A nanobody against a bacterial AMP-binding enzyme C-terminal domain-containing protein

The target, a bacterial AMP-binding enzyme C-terminal domain-containing protein or one domain of it: MRVEIVDPVTRRRAGPGQVGEIWVAGPSVAAGYWNRRDDNAAVFGARIAGSNDGPFLRTGDLGTLGHDGLHVNGRIKDVLIVRGVKHYPQDIEATVEASSSLVRAGCCAAFALTSGDEEQLALAVEVDPDRNALELIGRIRQAVAEAHGLQVHSIALLGAGALPKTTSGKLQRFACREGLMTGRLPATVQWTDAAPRASALAEAS

The starting binder, a nanobody (VHH) of 114 residues: QVQLVESGGGLVQAGGSLRLSCAASGSLTLNDDMGWYRQAPGKQRELVAAIEDGVDLYYADSVKGRFTLSRDNAKNTVYLQMNSLKPEDTAVYYCNVEGLRTYWGQGTQVTVSS

Modelled complex:
């Protein structure tokens, strides 16, 4: 089985050690960590630009290929780019979950809202009830700033079980983002950074 | 790039059924999200159903048990089977693919008469 790291925009091989999209080829495209139930569901036929090298399955995952093998960095659709720096939601979610015992484990979704030329970080978090919600929000913001150098622009606090989940129980960041943008996410508290542009609400389409 | 073509909309009486189709062409990835949104006049567009990460189904509460989303991977086509239709289901339905970029179809009108 062949694994290539490819720039998803240019479709050229990424340079040594660079993060790019993981493309796979071979008689069996099902492999350990990406053995998905839809191994014939993916779009086949991708080819590296400027060559006839292919066909490849595009995984939609980002990674690097180093001396010690393949490292998965996240999914293209979930990556936040803030001031030119890539951030992975899983890392941010872990920081939020560790910031307070009130944050329910596995129940934080971090995602981007687009405002003008820049993505802004939003969080949807299931928490245990707490009358001091603004103190909790401040703790979350500080933890994210300290660990990642990121400003959080929007935080929705929700009761247990309120976040959209798949049938297998995995949080659906896509649905969380849509619910936040439309006001349908059943937040008990919704905090937004002071003087935000209305562009977060106008990012539809 | 990705192009999306919806079909299957129309006029139906309450309690009836429609099946929407969305054919995707172009380069998709294994975990691109595919699904359906709808927008009624004067309302915000809302997510109806989606396949996330190629496998994980989501349905809005208002359609659970009535709508079924499925995918034919060989044809890169998603289907929305809409049963027990109600007048509040009246909207323009848009196919959506979300990955590196977000792609939308042109929309198909569904009208449910009482």

The site includes a target loop running from L57 to G60, the basic side chains R75 and K77, and a helix bearing F174, R177 and E178. In the binder's CDR1, L30 and N31 hydrogen-bond to the loop, backbone to backbone. Binder D33 and D53 meet the basic residues, while framework Y37 and L47 and CDR3 E98 lie against the helix. Numbering is sequential along each chain and follows no antibody scheme.

All structures and outcomes here are computed, and none has been checked by experiment. Each candidate is made from, and compared with, the best design so far, called the reference.

1. The candidate combines L30Y, Y58L and R101G. Binder L30 rests on target T59 and pairs its backbone with R58, binder Y58 in CDR2 touches target Q172 and A175, and R101 in CDR3 has no lasting contact. When these substitutions are introduced, the predicted complex is much tighter, and all three are carried forward. Y30 keeps the old contacts and also reaches target L57, L58 retains only Q172, and G101 remains free. Framework R45 gains a salt bridge to target E178. The larger ring at position 30 may cover the loop better, but its share of the gain cannot be separated.

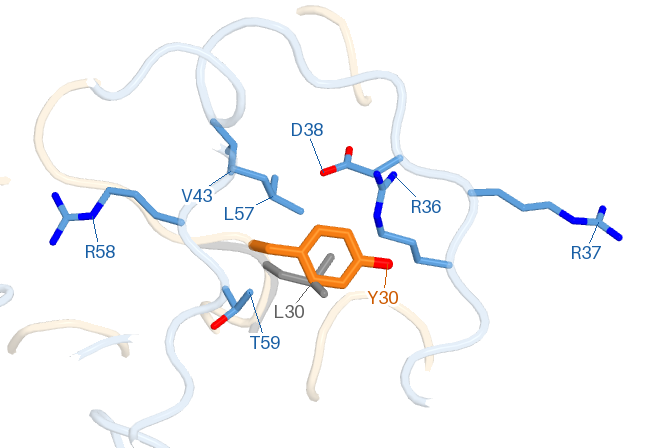
L30Y is shown near target L57, R58 and T59, with the old side chain gray, the new one orange and target residues blue. Here and below, any dashes link polar atoms that lie close in one sampled model; the description keeps to bonds found in a majority of the models.

2. M34Y replaces a CDR1 methionine that makes no steady contact with the target. The computed effect on binding is favorable, and this candidate becomes the reference. Y34 also stays clear of the target, but binder Y30 now reaches target Y33 and R36. The benefit is therefore probably indirect, perhaps through a change in how CDR1 is supported.

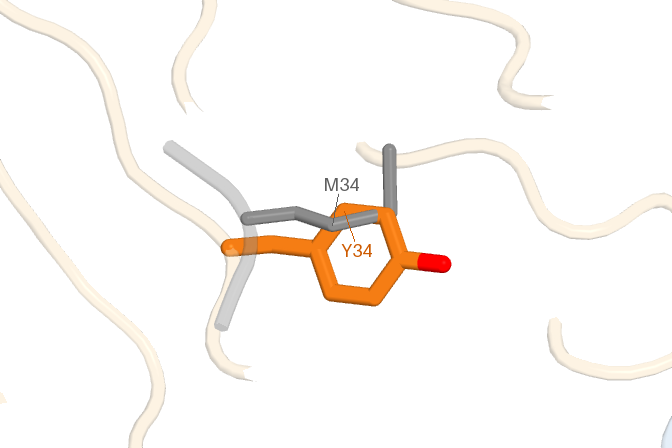
M34Y is shown with no target residue near enough to draw.

3. L28R, Y30N and E98D come together. Binder L28 grazes target A42, V43 and R58, Y30 lies against Y33, R36, L57 and T59, and E98 touches F174. Bearing these substitutions, the binder is predicted to bind much less strongly, and the reference stands. R28 hydrogen-bonds to target N40. N30 holds the loop but loses Y33 and R36, and D98 leaves F174 and only brushes K77. The shorter side chains at positions 30 and 98 plausibly give up more than the new hydrogen bond returns.

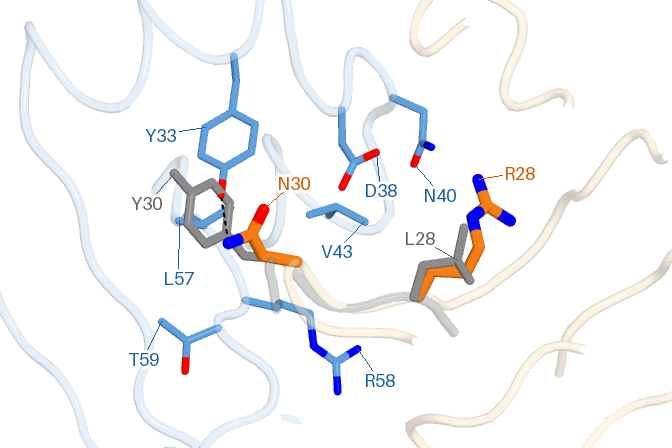
Y30N and L28R are shown near target Y33, N40, L57 and T59.

4. The substitutions are L28V, L58Y and G99S. Binder L28 makes only glancing contacts, L58 sits against target P164, K165 and Q172, and G99 skims I76 and K77. Together they sharply lower the expected affinity and are dropped. No reliable bound arrangement emerges, so contacts cannot explain the loss. Tyrosine at position 58 is compatible with a modelled complex in the starting binder, which cautions against blaming it alone.

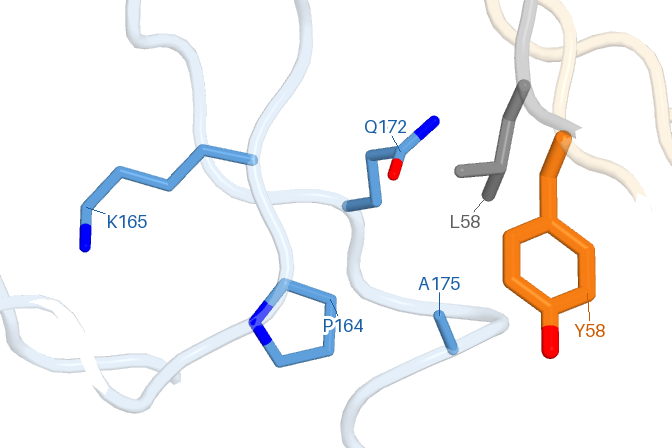
L58Y is shown near target P164, K165, Q172 and A175.

5. L28Y, E98Y and T102Y introduce three tyrosines. Binder L28 lies at the edge of the site near target A42, and both E98 and T102 touch target F174. The resulting complex is predicted to be far looser than with the reference, which is retained. The binder cannot be placed with confidence. Crowding by three bulky rings is one possible cause.

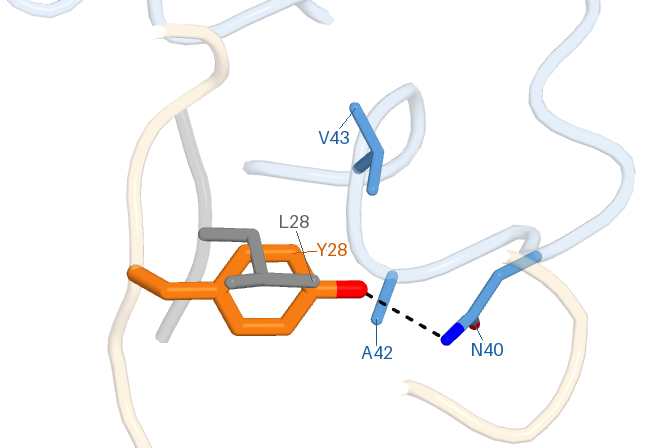
L28Y is shown near target N40, A42 and V43.

6. This candidate carries G26R, A50P and T102L. Binder G26 lightly touches target A42, A50 just reaches Q172, and T102 rests on F174. The variant is expected to bind much less strongly and is set aside. It yields no dependable pose to inspect. Proline removes a backbone hydrogen-bond donor and could disturb the base of CDR2, although the other substitutions may contribute.

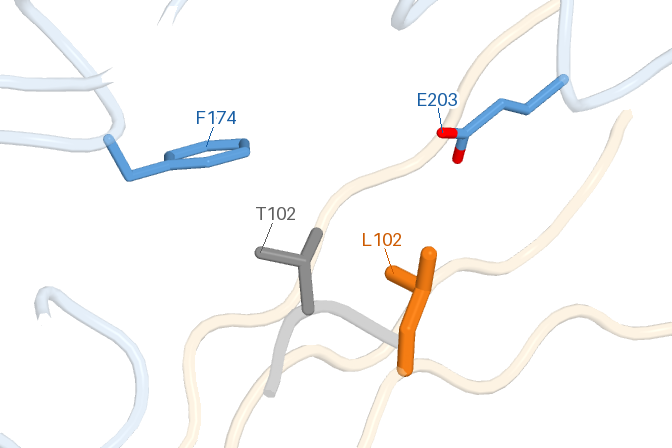
T102L is shown near target F174 and E203.

7. S27R, D56L and G99W alter all three CDRs. Binder S27 grazes target R11 and R58, D56 touches T166 and hydrogen-bonds to S168, and G99 skims I76 and K77. With these in place, the modelled complex is much weaker, and the reference is unchanged. The binder adopts a different pose, with W99 against target P8, V9 and I76, L56 against Q172, and R27 without a regular partner. The tryptophan finds a nonpolar patch, but the rearranged interface as a whole seems to fit less well.

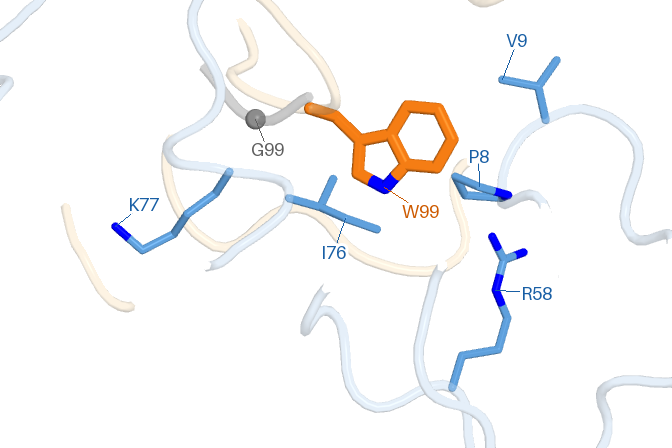
G99W is shown near target P8, V9 and I76, with the old binder laid onto the new pose.

8. Y30W, D53N and D56N enlarge a ring and remove two negative charges. Binder Y30 spans target Y33, R36 and the L57 loop, D53 forms salt bridges with R75, K77 and K170, and D56 meets T166 and S168. The predicted effect is strongly unfavorable, and none is kept. No trustworthy pose is found. Asparagine cannot replace the charge pairing of D53, which is a reasonable but unproven explanation.

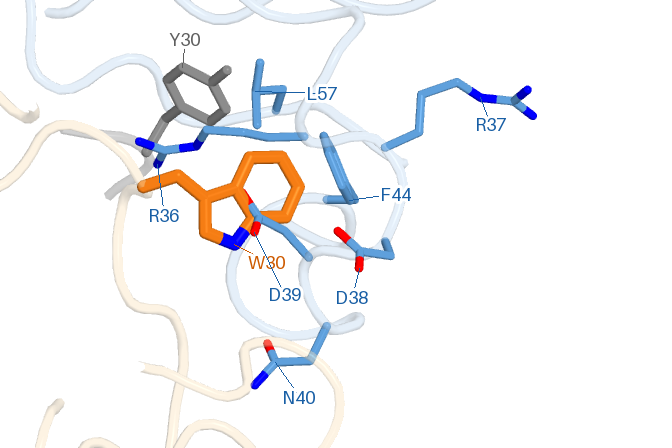
Y30W is shown near target R36, F44 and L57, with the variant laid onto the earlier design's pose.

9. Y30N is joined by L58Q and N96F. Binder Y30 has the contacts just described, L58 lies against target P164, K165 and Q172, and N96 in CDR3 touches F174. So substituted, the binder is computed to hold the target far less strongly, and the reference stays. N30 again loses Y33 and R36, Q58 has no stable contact, and F96 remains on F174. Binder N31 also loses its backbone pairing with target T59. Reduced packing and a looser grip on the loop probably outweigh new polar contacts to target Q172 and R177.

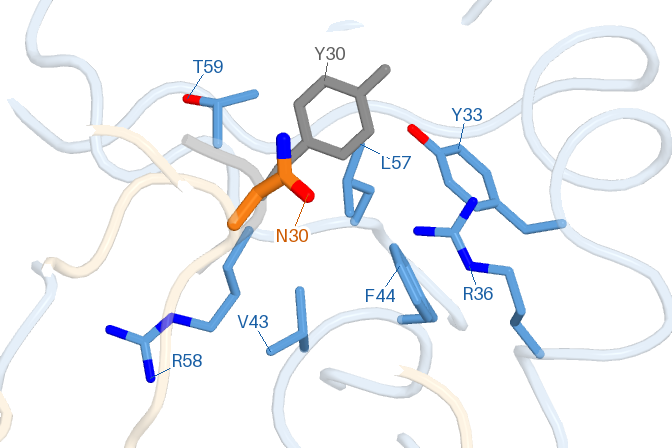
Y30N is shown near target Y33, R36, L57 and T59.

10. The candidate combines D56N, L57V and N96Y. Binder D56 meets target T166 and S168, binder L57 pairs its backbone with T167, and N96 touches F174. These substitutions lower the predicted affinity and are not retained. The pose shifts, so that N56 hydrogen-bonds to target Q172 and V57 falls out of contact, while Y96 stays on F174. The loss of backbone pairing with T167, and again between binder N31 and target T59, may account for the decline.

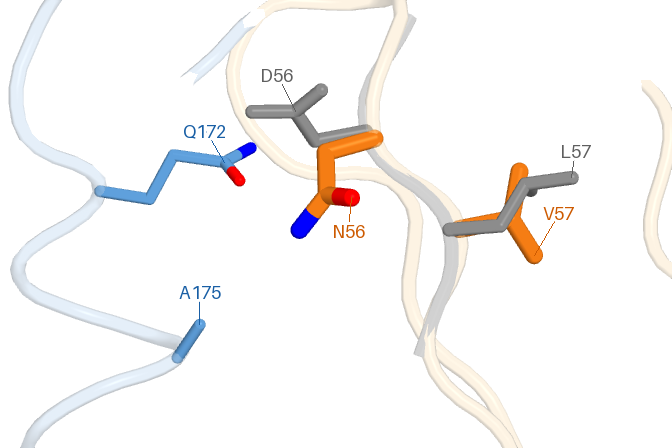
D56N and L57V are shown near target Q172 and A175, with the old binder laid onto the new pose.

11. D33L, E52D and L57T are made together. Binder D33 forms a salt bridge with target K77, E52 does so with R75 and K170, and L57 bonds to the backbone of T167. The complex is predicted to be tighter than with the reference, and all three are carried forward. In a shifted pose, L33 lies on target F174, as do binder L47 and A50. D52 pairs with R75 and K77, T57 only brushes Q172, and Y30 gives up Y33 and R36. The likely advantage is a better division of labor, with nonpolar groups gathering around F174 while position 52 takes over the pairing with K77.

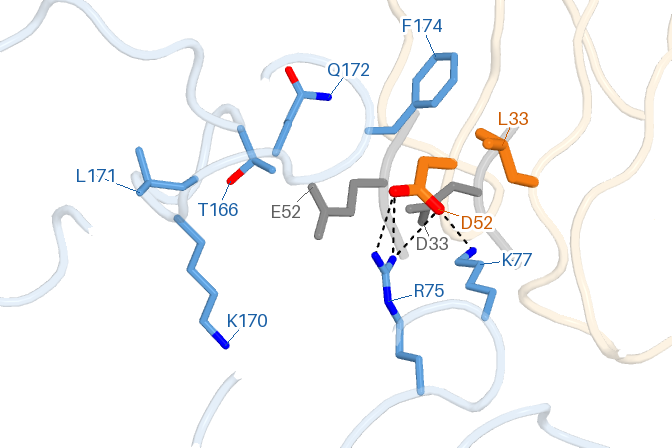
E52D and D33L are shown near target R75, K77, K170 and F174.

12. L33D alone restores aspartate in place of the leucine that touches target F174. This variant is expected to bind much less strongly, so leucine stays. D33 regains its salt bridge with target K77 but leaves F174, and binder Y30 recovers contacts with Y33 and R36. The single substitution isolates position 33. With D52 and D53 already serving K77, another carboxylate appears to be worth much less than nonpolar cover for F174.

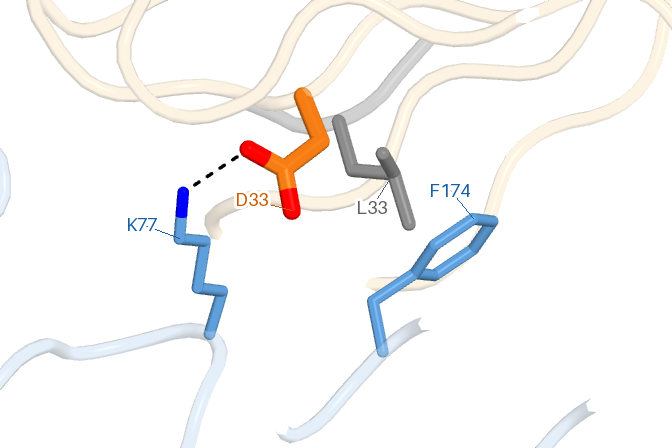
L33D is shown near target K77 and F174.

13. The substitutions are Y30W, D32E and T57N. Binder Y30 rests on target L57 and T59, while D32 and T57 make marginal contact with K77 and Q172, respectively. When they are introduced, the computed complex is weaker, and the reference holds. W30 keeps the loop and adds target Y33, N35, V43 and F44. E32 remains marginal, N57 disengages, and binder D53 loses its salt bridge to K77. A broader footprint at position 30 does not ensure a gain, and the lost charge pair may offset it here.

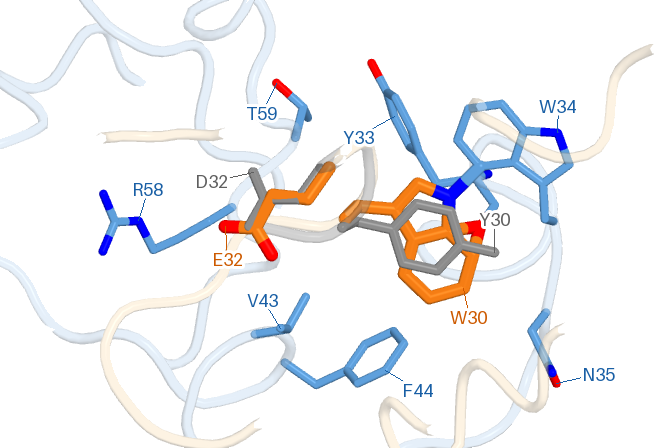
Y30W and D32E are shown near target Y33, N35, V43, F44 and T59.

14. A50V, D52E and T57L all fall in CDR2. Binder A50 touches target F174, D52 bridges R75 and K77, and T57 grazes Q172. The modelled effect on binding is unfavorable, and the candidate is dropped. V50 stays on F174, and L57 has no persistent contact. E52 keeps K77 but loses R75 and approaches target D78, a like charge. The extra methylene probably places the carboxylate less well in this pose.

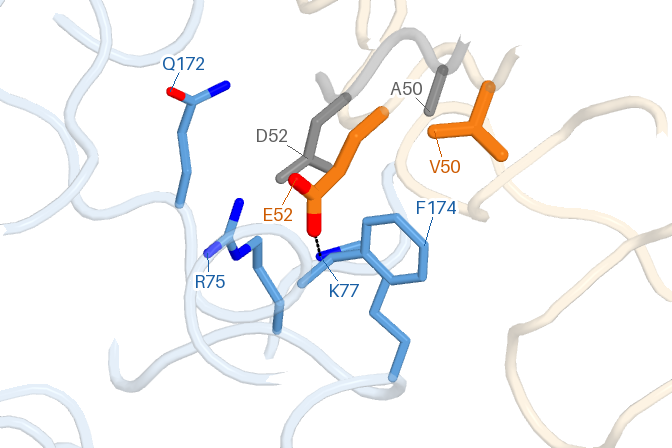
D52E and A50V are shown near target R75, K77, Q172 and F174.

15. Y30F accompanies L33D and D52E. Binder Y30 lies on the target's L57 loop, L33 covers F174, and D52 pairs with R75 and K77. Bearing these substitutions, the binder is predicted to bind less strongly, and none is adopted. The pose shifts, with F30 holding the loop and adding target Y33. D33 pairs with K77, but E52 forms no salt bridge, and binder L47 and A50 leave F174 as Y37 moves onto it. Dispersal of that nonpolar cluster and poorer charge pairing at position 52 are both plausible causes.

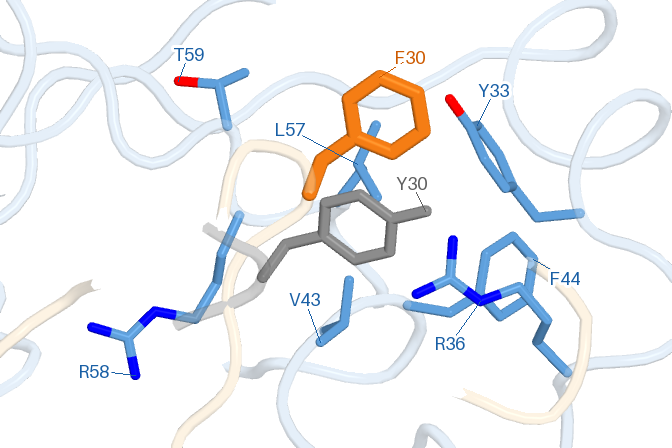
Y30F is shown near target Y33, L57, R58 and T59.

16. This candidate carries Y30L, L33D and T102S. Binder Y30 touches target L57 and T59, L33 touches F174, and T102 has no regular partner in this reference. The combination greatly lowers the predicted affinity and is not kept. L30 preserves the backbone bond to target R58 but trades L57 for Y33, D33 turns to K77, and S102 remains free. Binder E98 loses its salt bridge with R177. L33D could explain much of the decline, since it causes a large predicted loss alone.

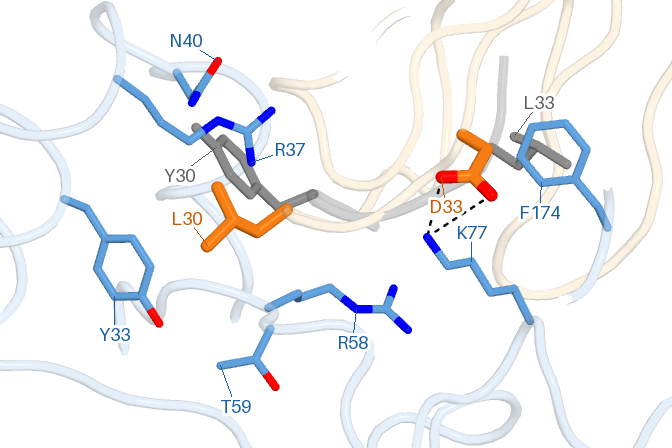
Y30L and L33D are shown near target Y33, T59, K77 and F174.

The best design overall is candidate 11, which differs from the start by L30Y, D33L, M34Y, E52D, L57T, Y58L and R101G. Its predicted binding is far better than that of the starting nanobody, although confidence in the modelled interface is only moderate.

Its sequence: QVQLVESGGGLVQAGGSLRLSCAASGSLTYNDLYGWYRQAPGKQRELVAAIDDGVDTLYADSVKGRFTLSRDNAKNTVYLQMNSLKPEDTAVYYCNVEGLGTYWGQGTQVTVSS

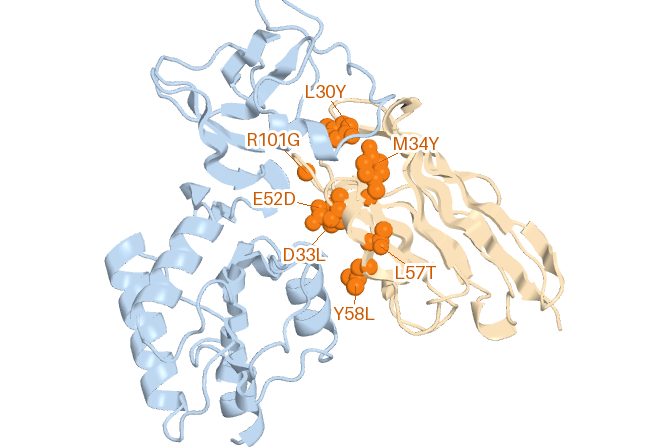
The whole final complex is shown with the target pale blue, the binder pale orange and the side chains that differ from the start as orange spheres.

The predictions favor a binder that matches three neighboring surfaces. Along the target loop, they favor backbone pairing of binder positions 30 and 31 with R58 and T59, with N31 also hydrogen-bonding to G60 and D61. Tyrosine is the best-supported residue at position 30, though its alternatives appear only alongside other substitutions. At target R75 and K77, they favor short acidic side chains at binder positions 52 and 53. Around target F174, they favor nonpolar cover from binder L33, L47, A50 and L58, with the clearest evidence for L33. Binder E98 pairs with target R177, L100 rests on P8 and I76, and Y34 seems to help from outside the interface.

The predictions disfavor aspartate at position 33 once D52 serves K77. Less certainly, because the substitutions come in groups, they also disfavor shrinking position 30, lengthening D52, neutralizing D53, and adding bulky aromatic rings to CDR3.